A small protein built largely from strands and loops poses an awkward chemical problem. Its greasy side chains lie close to charged ones, so a binder must cover nonpolar surface without burying a charge or a backbone group that has no partner. The target here is a flagellar FlbD family protein from Ruminococcus, possibly a single domain of it, and the binder is a nanobody of 114 residues.

Target sequence: YTTEKEKCQMEITLTDMDGIRFQVATALIKEFHARGDHTEVRLFDGSRFGVREAPAEILNKISEVSNETA

Starting nanobody: QVQLVESGGGLVQAEGSLRLSCLVSGDSAGAYMIGWYRQAPGKQREFVARIDTAGRTEYADSVRGRFTISKDNSKKTLYLQMGSLQPEDTAVYYCRLLGLETYWGQGTQVTVSS

Structure prediction before any mutation:
Amino acid sequence: YTTEKEKCQMEITLTDMDGIRFQVATALIKEFHARGDHTEVRLFDGSRFGVREAPAEILNKISEVSNETA
Amino acid sequence: QVQLVESGGGLVQAEGSLRLSCLVSGDSAGAYMIGWYRQAPGKQREFVARIDTAGRTEYADSVRGRFTISKDNSKKTLYLQMGSLQPEDTAVYYCRLLGLETYWGQGTQVTVSS
């Protein structure tokens, strides 16, 4: 197992439309766009899924894992 | 539209084994993750195992080493091989797919008798 955040670096936690949290590697994220009451996230491998976070929230989460700031 | 149909549940004695199947039908192109959750009577639904599009697997601590998740993309089927079953594993097991929308199956009952 790993106690260092190096194993988990470049991952963010998002919330799906059922309220269940999951992690996605930021390097896999191609784009994300608001779609009414949710955000559609698209990955480079062709996967797409909806999340409850707004695009601004996703940008903040990406910035947090990139910078050490709380 | 995507539909998930679980099968393979049933009654089994403690220390026994079962394999659950989840057939994915419909347009599941673009799906990111598929997995198993379970809900015992009077308890909240809990995560059991998941597999993502890269083939990464994750297991709840309570099942690690006893359960194995796998998928057969040619058959559009997700599997959960459950070994060393205990009465605490008794629950309704649900297949879940995360894609453009989140889909749940109807569930299959697993009952482990002592």

All the structures and outcomes described here come from computation, and none has been measured. Residues are numbered sequentially along each chain, without an antibody numbering scheme. Each mutant is built on the best design so far, called the template, and compared with it. The first template is the starting nanobody, which the model cannot place reliably on the target.

## Mutant 1: arginines in CDR2 and CDR3

The pair R50Y and R96A underperforms in silico. It takes positive charge from the binder, leaving an aromatic ring in CDR2 and a methyl group in CDR3. Neither the template nor the mutant settles into a dependable pose, so contacts cannot explain the difference. The starting sequence stays.

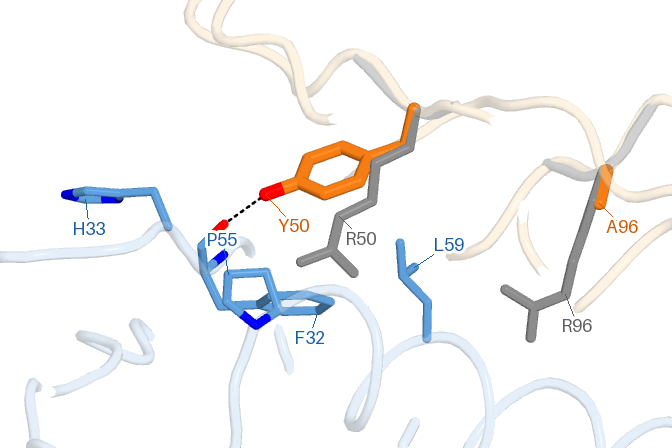
R50Y and R96A, with the old binder laid onto the new pose and target Phe32, His33, Pro55 and Leu59 drawn; in close-ups the old side chain is gray, the new one orange and the target blue. In every panel, a dashed line is a polar contact in that particular model; the text goes by what most predictions agree on, which may be fewer bonds.

## Mutant 2: the CDR3 leucines

With L98V and L100Y, the nanobody is less likely to bind, by the model. Valine is shorter than leucine and branches nearer the backbone, while tyrosine is bulkier and more polar. The docking remains uncertain, leaving no contacts to compare, and both leucines are retained.

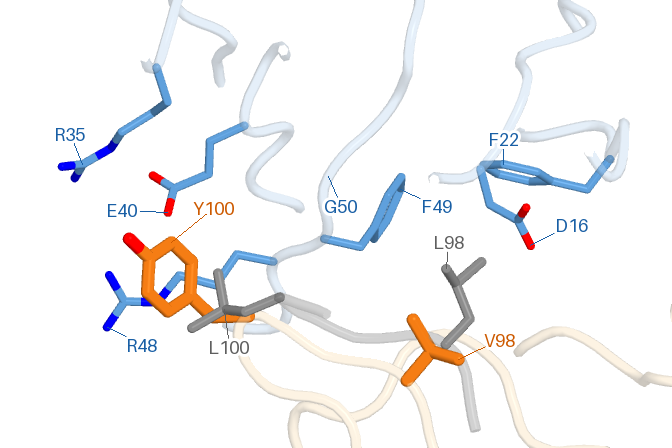
L98V and L100Y, shown with target Asp16, Phe22, Glu40, Arg48 and Phe49.

## Mutant 3: positions 28 and 54

Combining S28A with A54Y is predicted to be beneficial. A defined pose now emerges, in which binder Tyr54, in CDR2, rests against target Leu28 and Asp45 and forms hydrogen bonds with the backbone and side chain of Asp45. Tyrosine suits such a border between greasy and polar surface, offering a ring to one and a hydroxyl to the other.

Binder Ala28, in CDR1, makes no lasting contact. Tyr54 is therefore the likelier source of the gain, though the replacements are not tested separately. Both enter the template.

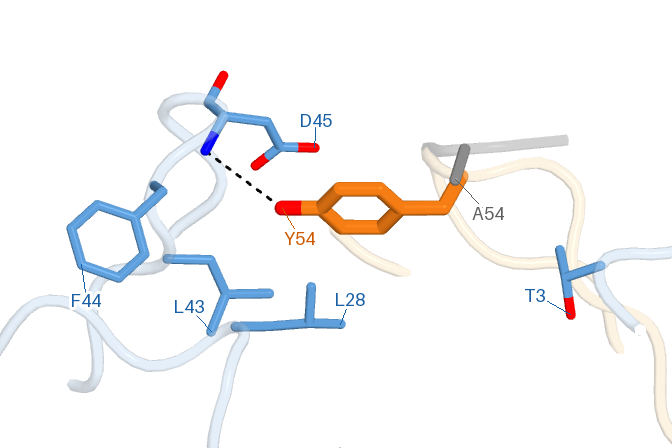
A54Y, shown with target Leu28, Leu43, Phe44 and Asp45.

## Mutant 4: serines in CDR1 and CDR2

The mutant carrying A29S and T53S outperforms the template in silico. Binder Ala29 only grazes target Arg48, and Ser29 has no persistent contact. At binder position 53, serine drops threonine's methyl group but keeps the hydroxyl, and with it the hydrogen bonds to target Asp45 and Ser47.

Elsewhere, binder Arg50 leaves target Phe22, and binder Tyr54 loses its bond to the Asp45 side chain. These contacts do not account for the improvement. Both serines are carried forward.

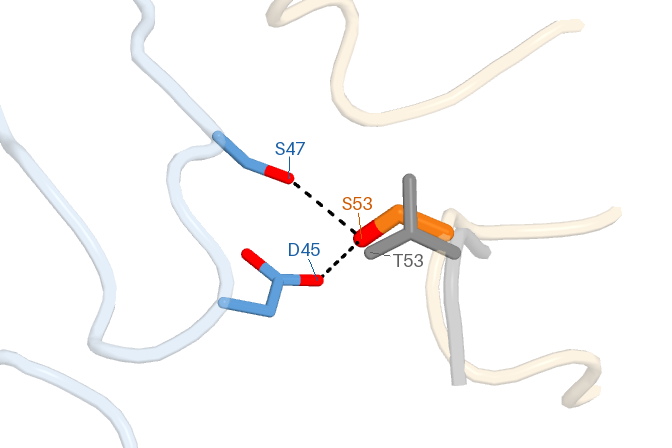
T53S, shown with target Asp45 and Ser47.

## Mutant 5: positions 98 and 99

L98A together with G99P is predicted to be strongly deleterious. In the template, binder Leu98 nestles against target Asp16, Phe22 and Phe49, while binder Gly99 shares a backbone hydrogen bond with target Gly50. The mutant has no reliable pose. Alanine probably cannot reach the aromatic rings, and proline restricts the backbone and has no amide hydrogen to donate. Either could be responsible, and neither is kept.

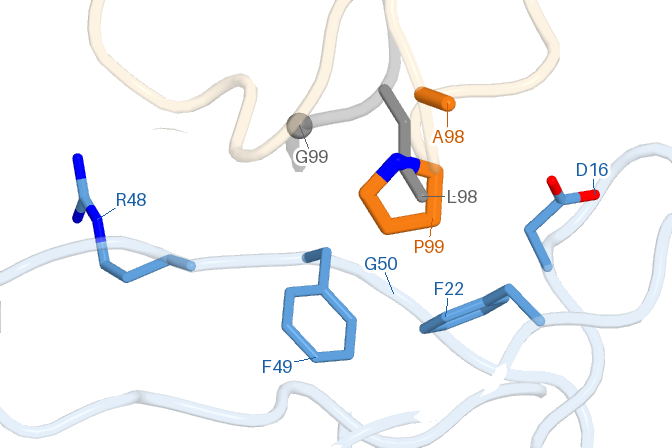
L98A and G99P, with the mutant laid onto the earlier design's pose beside target Asp16, Phe22, Phe49 and Gly50.

## Mutant 6: positions 99 and 100

By the model, G99R and L100F make binding far less likely. Binder Leu100 normally lies against target Glu40 and Arg48 and pairs its backbone with that of Arg48. With Gly99, it holds CDR3 close along a target strand. The mutant no longer docks convincingly, perhaps because larger side chains crowd this stretch or because the new arginine approaches the like charge of Arg48. The template is unchanged.

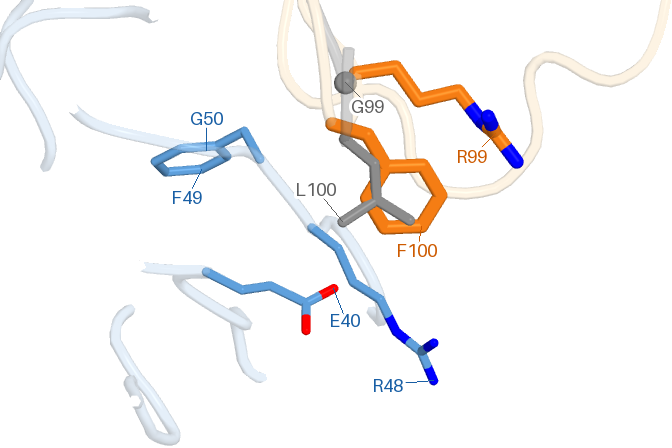
G99R and L100F, shown with target Glu40, Arg48, Phe49 and Gly50.

## Mutant 7: positions 31 and 54

A31G with Y54R underperforms by a wide margin in silico. Binder Ala31 merely brushes target Ser47, whereas Tyr54 covers target Leu28 and bonds to the Asp45 backbone. Arginine might seem a natural partner for that aspartate, yet the model finds no trustworthy pose. A flexible, charged chain may be a poor substitute for the ring, and glycine may also loosen CDR1. Both are discarded.

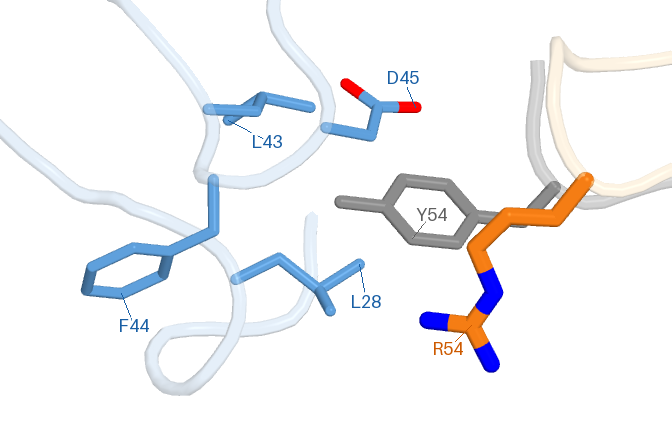
Y54R, with the mutant laid onto the earlier design's pose beside target Leu28, Leu43, Phe44 and Asp45.

## Mutant 8: positions 54 and 99

The prediction for Y54L and G99D is sharply deleterious. Binder Leu54 still touches target Leu28 but gives up Asp45, and neighboring binder Ser53 loses its hydrogen bond to target Ser47. Binder Asp99 trades the backbone bond with target Gly50 for a salt bridge with target Arg48, and binder Tyr32 gains a bond to the backbone of target Gln23.

The new polar contacts apparently fail to repay the losses, a reminder that a salt bridge alone does not make a better design. The template stands.

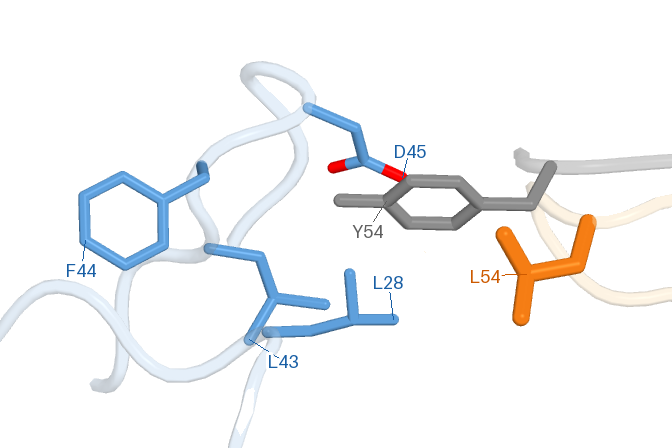
Y54L, shown with target Leu28, Leu43, Phe44 and Asp45.

## Mutant 9: the tyrosines of CDR1 and CDR2

A nanobody with Y32F and Y54A is much less likely to bind, according to the model. Binder Tyr32 sits among target Phe22, Leu43, Ser47 and Phe49, and phenylalanine keeps these neighbors while adding target Val24. Binder Ala54, in contrast, loses hold of target Leu28 and Asp45. The contacts point to position 54, although they cannot show that removing the Tyr32 hydroxyl is harmless. Both tyrosines remain.

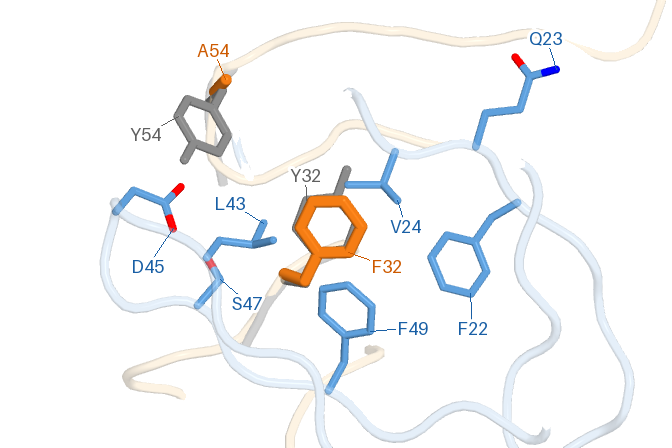
Y32F and Y54A, shown with target Phe22, Val24, Leu43, Asp45, Ser47 and Phe49.

## Mutant 10: glycines in CDR1 and CDR3

G30N and G99Y together underperform in silico. Binder Asn30 preserves glycine's backbone bond with target Arg48 and also touches target Gly46. Binder Tyr99 preserves the bond with target Gly50 and leans on Arg48. However, binder Leu100 loses its own backbone bond with Arg48, which suggests that the added bulk disturbs the fit along the strand. The glycines are kept.

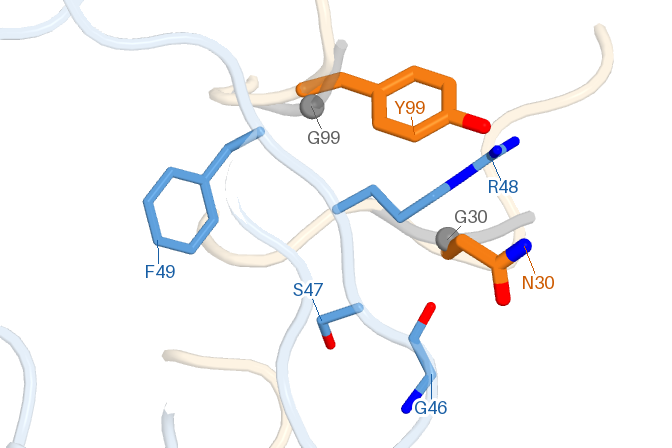
G30N and G99Y, shown with target Gly46, Ser47, Arg48 and Phe49.

## Mutant 11: threonines in CDR2 and CDR3

T57I combined with T102I is predicted to be highly beneficial. Binder position 57 has no stable contact before or after. In CDR3, binder Thr102 touches and hydrogen-bonds to target Asp18, while Ile102 gives up that bond and spreads across target Asp16, Met17 and Asp18. Even an acidic loop offers carbon surface, and isoleucine plausibly covers it better.

Binder Tyr54 also reaches target Leu43, while the backbone bond between binder Gly99 and target Gly50 disappears, so that bond seems dispensable. Ile102 is the more visible contributor, but an indirect effect of Ile57 cannot be excluded. Both join the template.

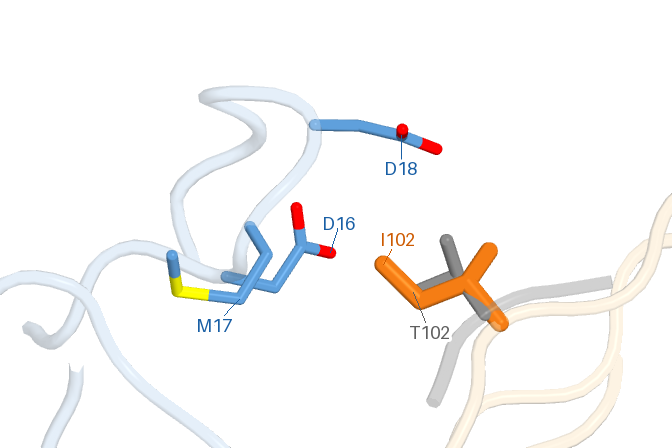
T102I, shown with target Asp16, Met17 and Asp18.

## Mutant 12: positions 32 and 96

Introducing Y32N and R96Q makes binding far less likely in the model. Binder Arg96 forms salt bridges with target Asp16 and Asp18 and lies against target Ile20, and neutral glutamine cannot supply that charge. Asparagine, in turn, is small and polar for the largely hydrophobic patch under binder Tyr32. The pose becomes uncertain, with blame impossible to divide, and neither replacement is adopted.

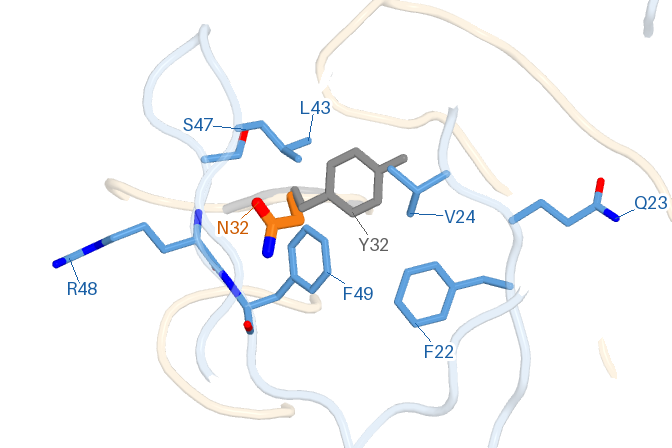
Y32N, with the mutant laid onto the earlier design's pose beside target Phe22, Leu43, Ser47 and Phe49.

## Mutant 13: positions 98 and 100

L98E paired with L100Y greatly underperforms in silico. In the template's pose, glutamate would put a negative charge beside target Phe22, Phe49 and the already negative Asp16. Tyrosine would have to fit where binder Leu100 meets target Glu40 and Arg48. Either mismatch could explain why no credible pose remains, and the leucines stay.

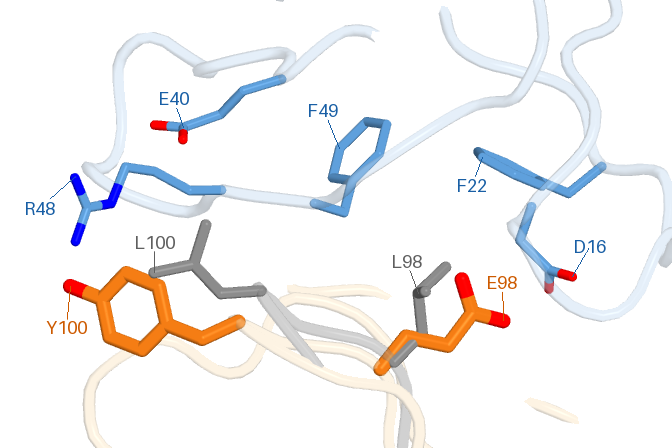
L98E and L100Y, with the mutant laid onto the earlier design's pose beside target Asp16, Phe22, Glu40, Arg48 and Phe49.

## Mutant 14: positions 32 and 50

Y32F and R50F are predicted to be severely deleterious as a pair. Binder Tyr32 and Arg50 both contact target Phe22 in the current template, but with phenylalanines in their place the model cannot settle on a pose. Phe32 keeps its contacts in mutant 9, which casts some suspicion on the rigid ring at position 50. Still, both mutants containing Y32F fare badly, so the hydroxyl may matter too. The template is retained.

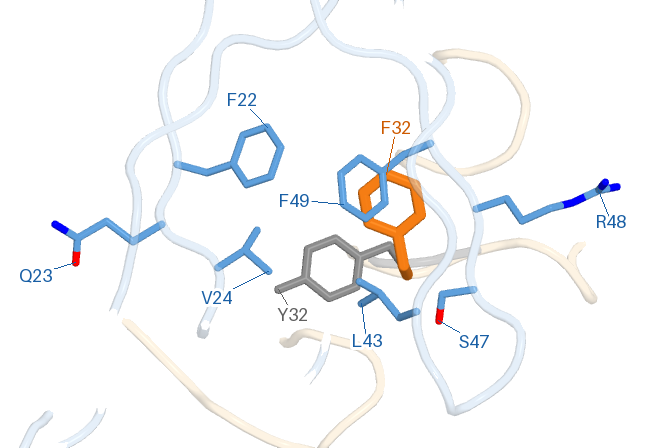
Y32F, with the mutant laid onto the earlier design's pose beside target Phe22, Val24, Leu43 and Phe49.

## Mutant 15: positions 101 and 102

The model rates a binder with E101R and I102P as less likely to bind. Binder position 101 stays clear of the target with either charge. Pro102 keeps only target Asp18, losing Asp16 and Met17, while binder Trp104 in the framework gains contact with target Ile20. Reduced coverage of the loop is a plausible cause, though the charge reversal could contribute. Neither is carried forward.

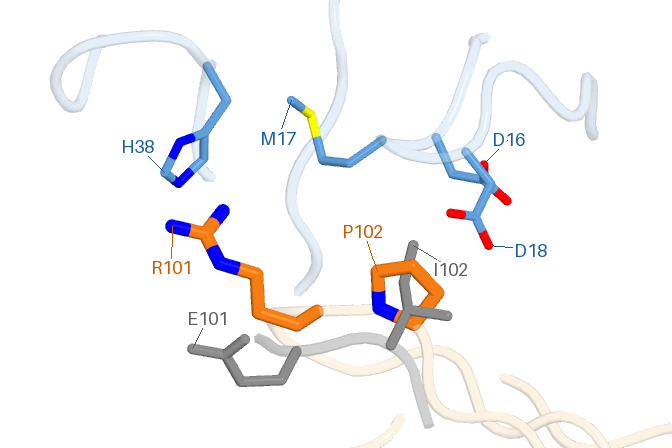
E101R and I102P, shown with target Asp16, Met17, Asp18 and His38.

## Mutant 16: positions 32 and 99

With Y32D and G99S, the mutant falls far below the template in silico. Aspartate replaces the binder's ring with a charge that would be costly to bury against target Phe22, Leu43 and Phe49. Binder Gly99 now only skims target Arg48, Phe49 and Gly50, but serine could still restrict the loop's shape. No dependable pose survives, and both replacements are dropped.

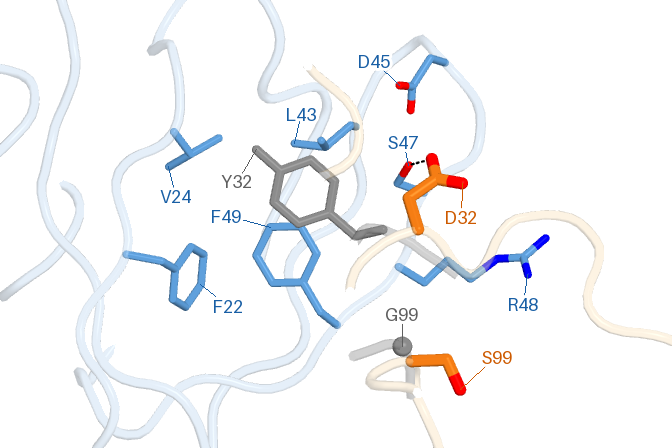
Y32D and G99S, with the mutant laid onto the earlier design's pose beside target Phe22, Leu43, Arg48 and Phe49.

## Mutant 17: positions 54 and 102

The computed effect of Y54M and I102V is deleterious. Binder Met54 stays against target Leu28 and Asp45 but loses Leu43 and the hydrogen bond to the Asp45 backbone. Binder Val102, one carbon smaller than isoleucine, keeps target Asp16 and Asp18 but misses Met17. Binder Tyr32 gains a bond to the backbone of target Gln23, which apparently does not offset the poorer coverage. The template holds.

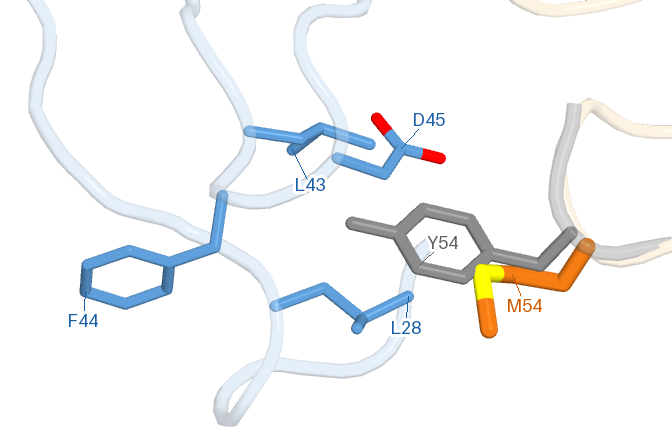
Y54M, shown with target Leu28, Leu43, Phe44 and Asp45.

## What the predictions favor

The best design is mutant 11, which carries S28A, A29S, T53S, A54Y, T57I and T102I. It far outperforms the starting nanobody in silico, and its interface is modelled with confidence.

Final nanobody: QVQLVESGGGLVQAEGSLRLSCLVSGDASGAYMIGWYRQAPGKQREFVARIDSYGRIEYADSVRGRFTISKDNSKKTLYLQMGSLQPEDTAVYYCRLLGLEIYWGQGTQVTVSS

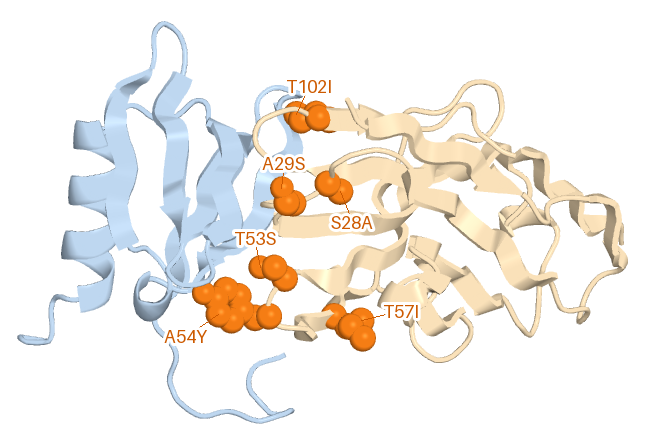
The final complex, with the target pale blue, the binder pale orange and the side chains that differ from the start as orange spheres.

Because replacements come in pairs, preferences at individual positions are inferences. The predictions favor hydrophobic cover for target Phe22 and Phe49, supplied by binder Tyr32 and Leu98, with Met33 and Arg50 also meeting Phe22. They favor tyrosine at binder position 54, spanning target Leu28 and Leu43 while bonding to the Asp45 backbone, and a small hydroxyl side chain at 53 for target Asp45 and Ser47.

The target's loop from Asp16 to Asp18 appears to want both charge and nonpolar cover, from binder Arg96 and Ile102. Binder Trp104 adds a hydrogen bond to Asp18, Tyr37 covers target Ile20, and Arg56 forms a salt bridge with target Glu11, though none of these three is varied. Along the target strand at Arg48, the model favors backbone pairing through binder Gly30 and Leu100, with glycine left at 99.

The changes to avoid, by these predictions, are small or charged residues at binder positions 32 and 98, loss of either tyrosine, removal of the arginines at 50 and 96, added bulk at 99 or 100, and a shorter side chain at 102.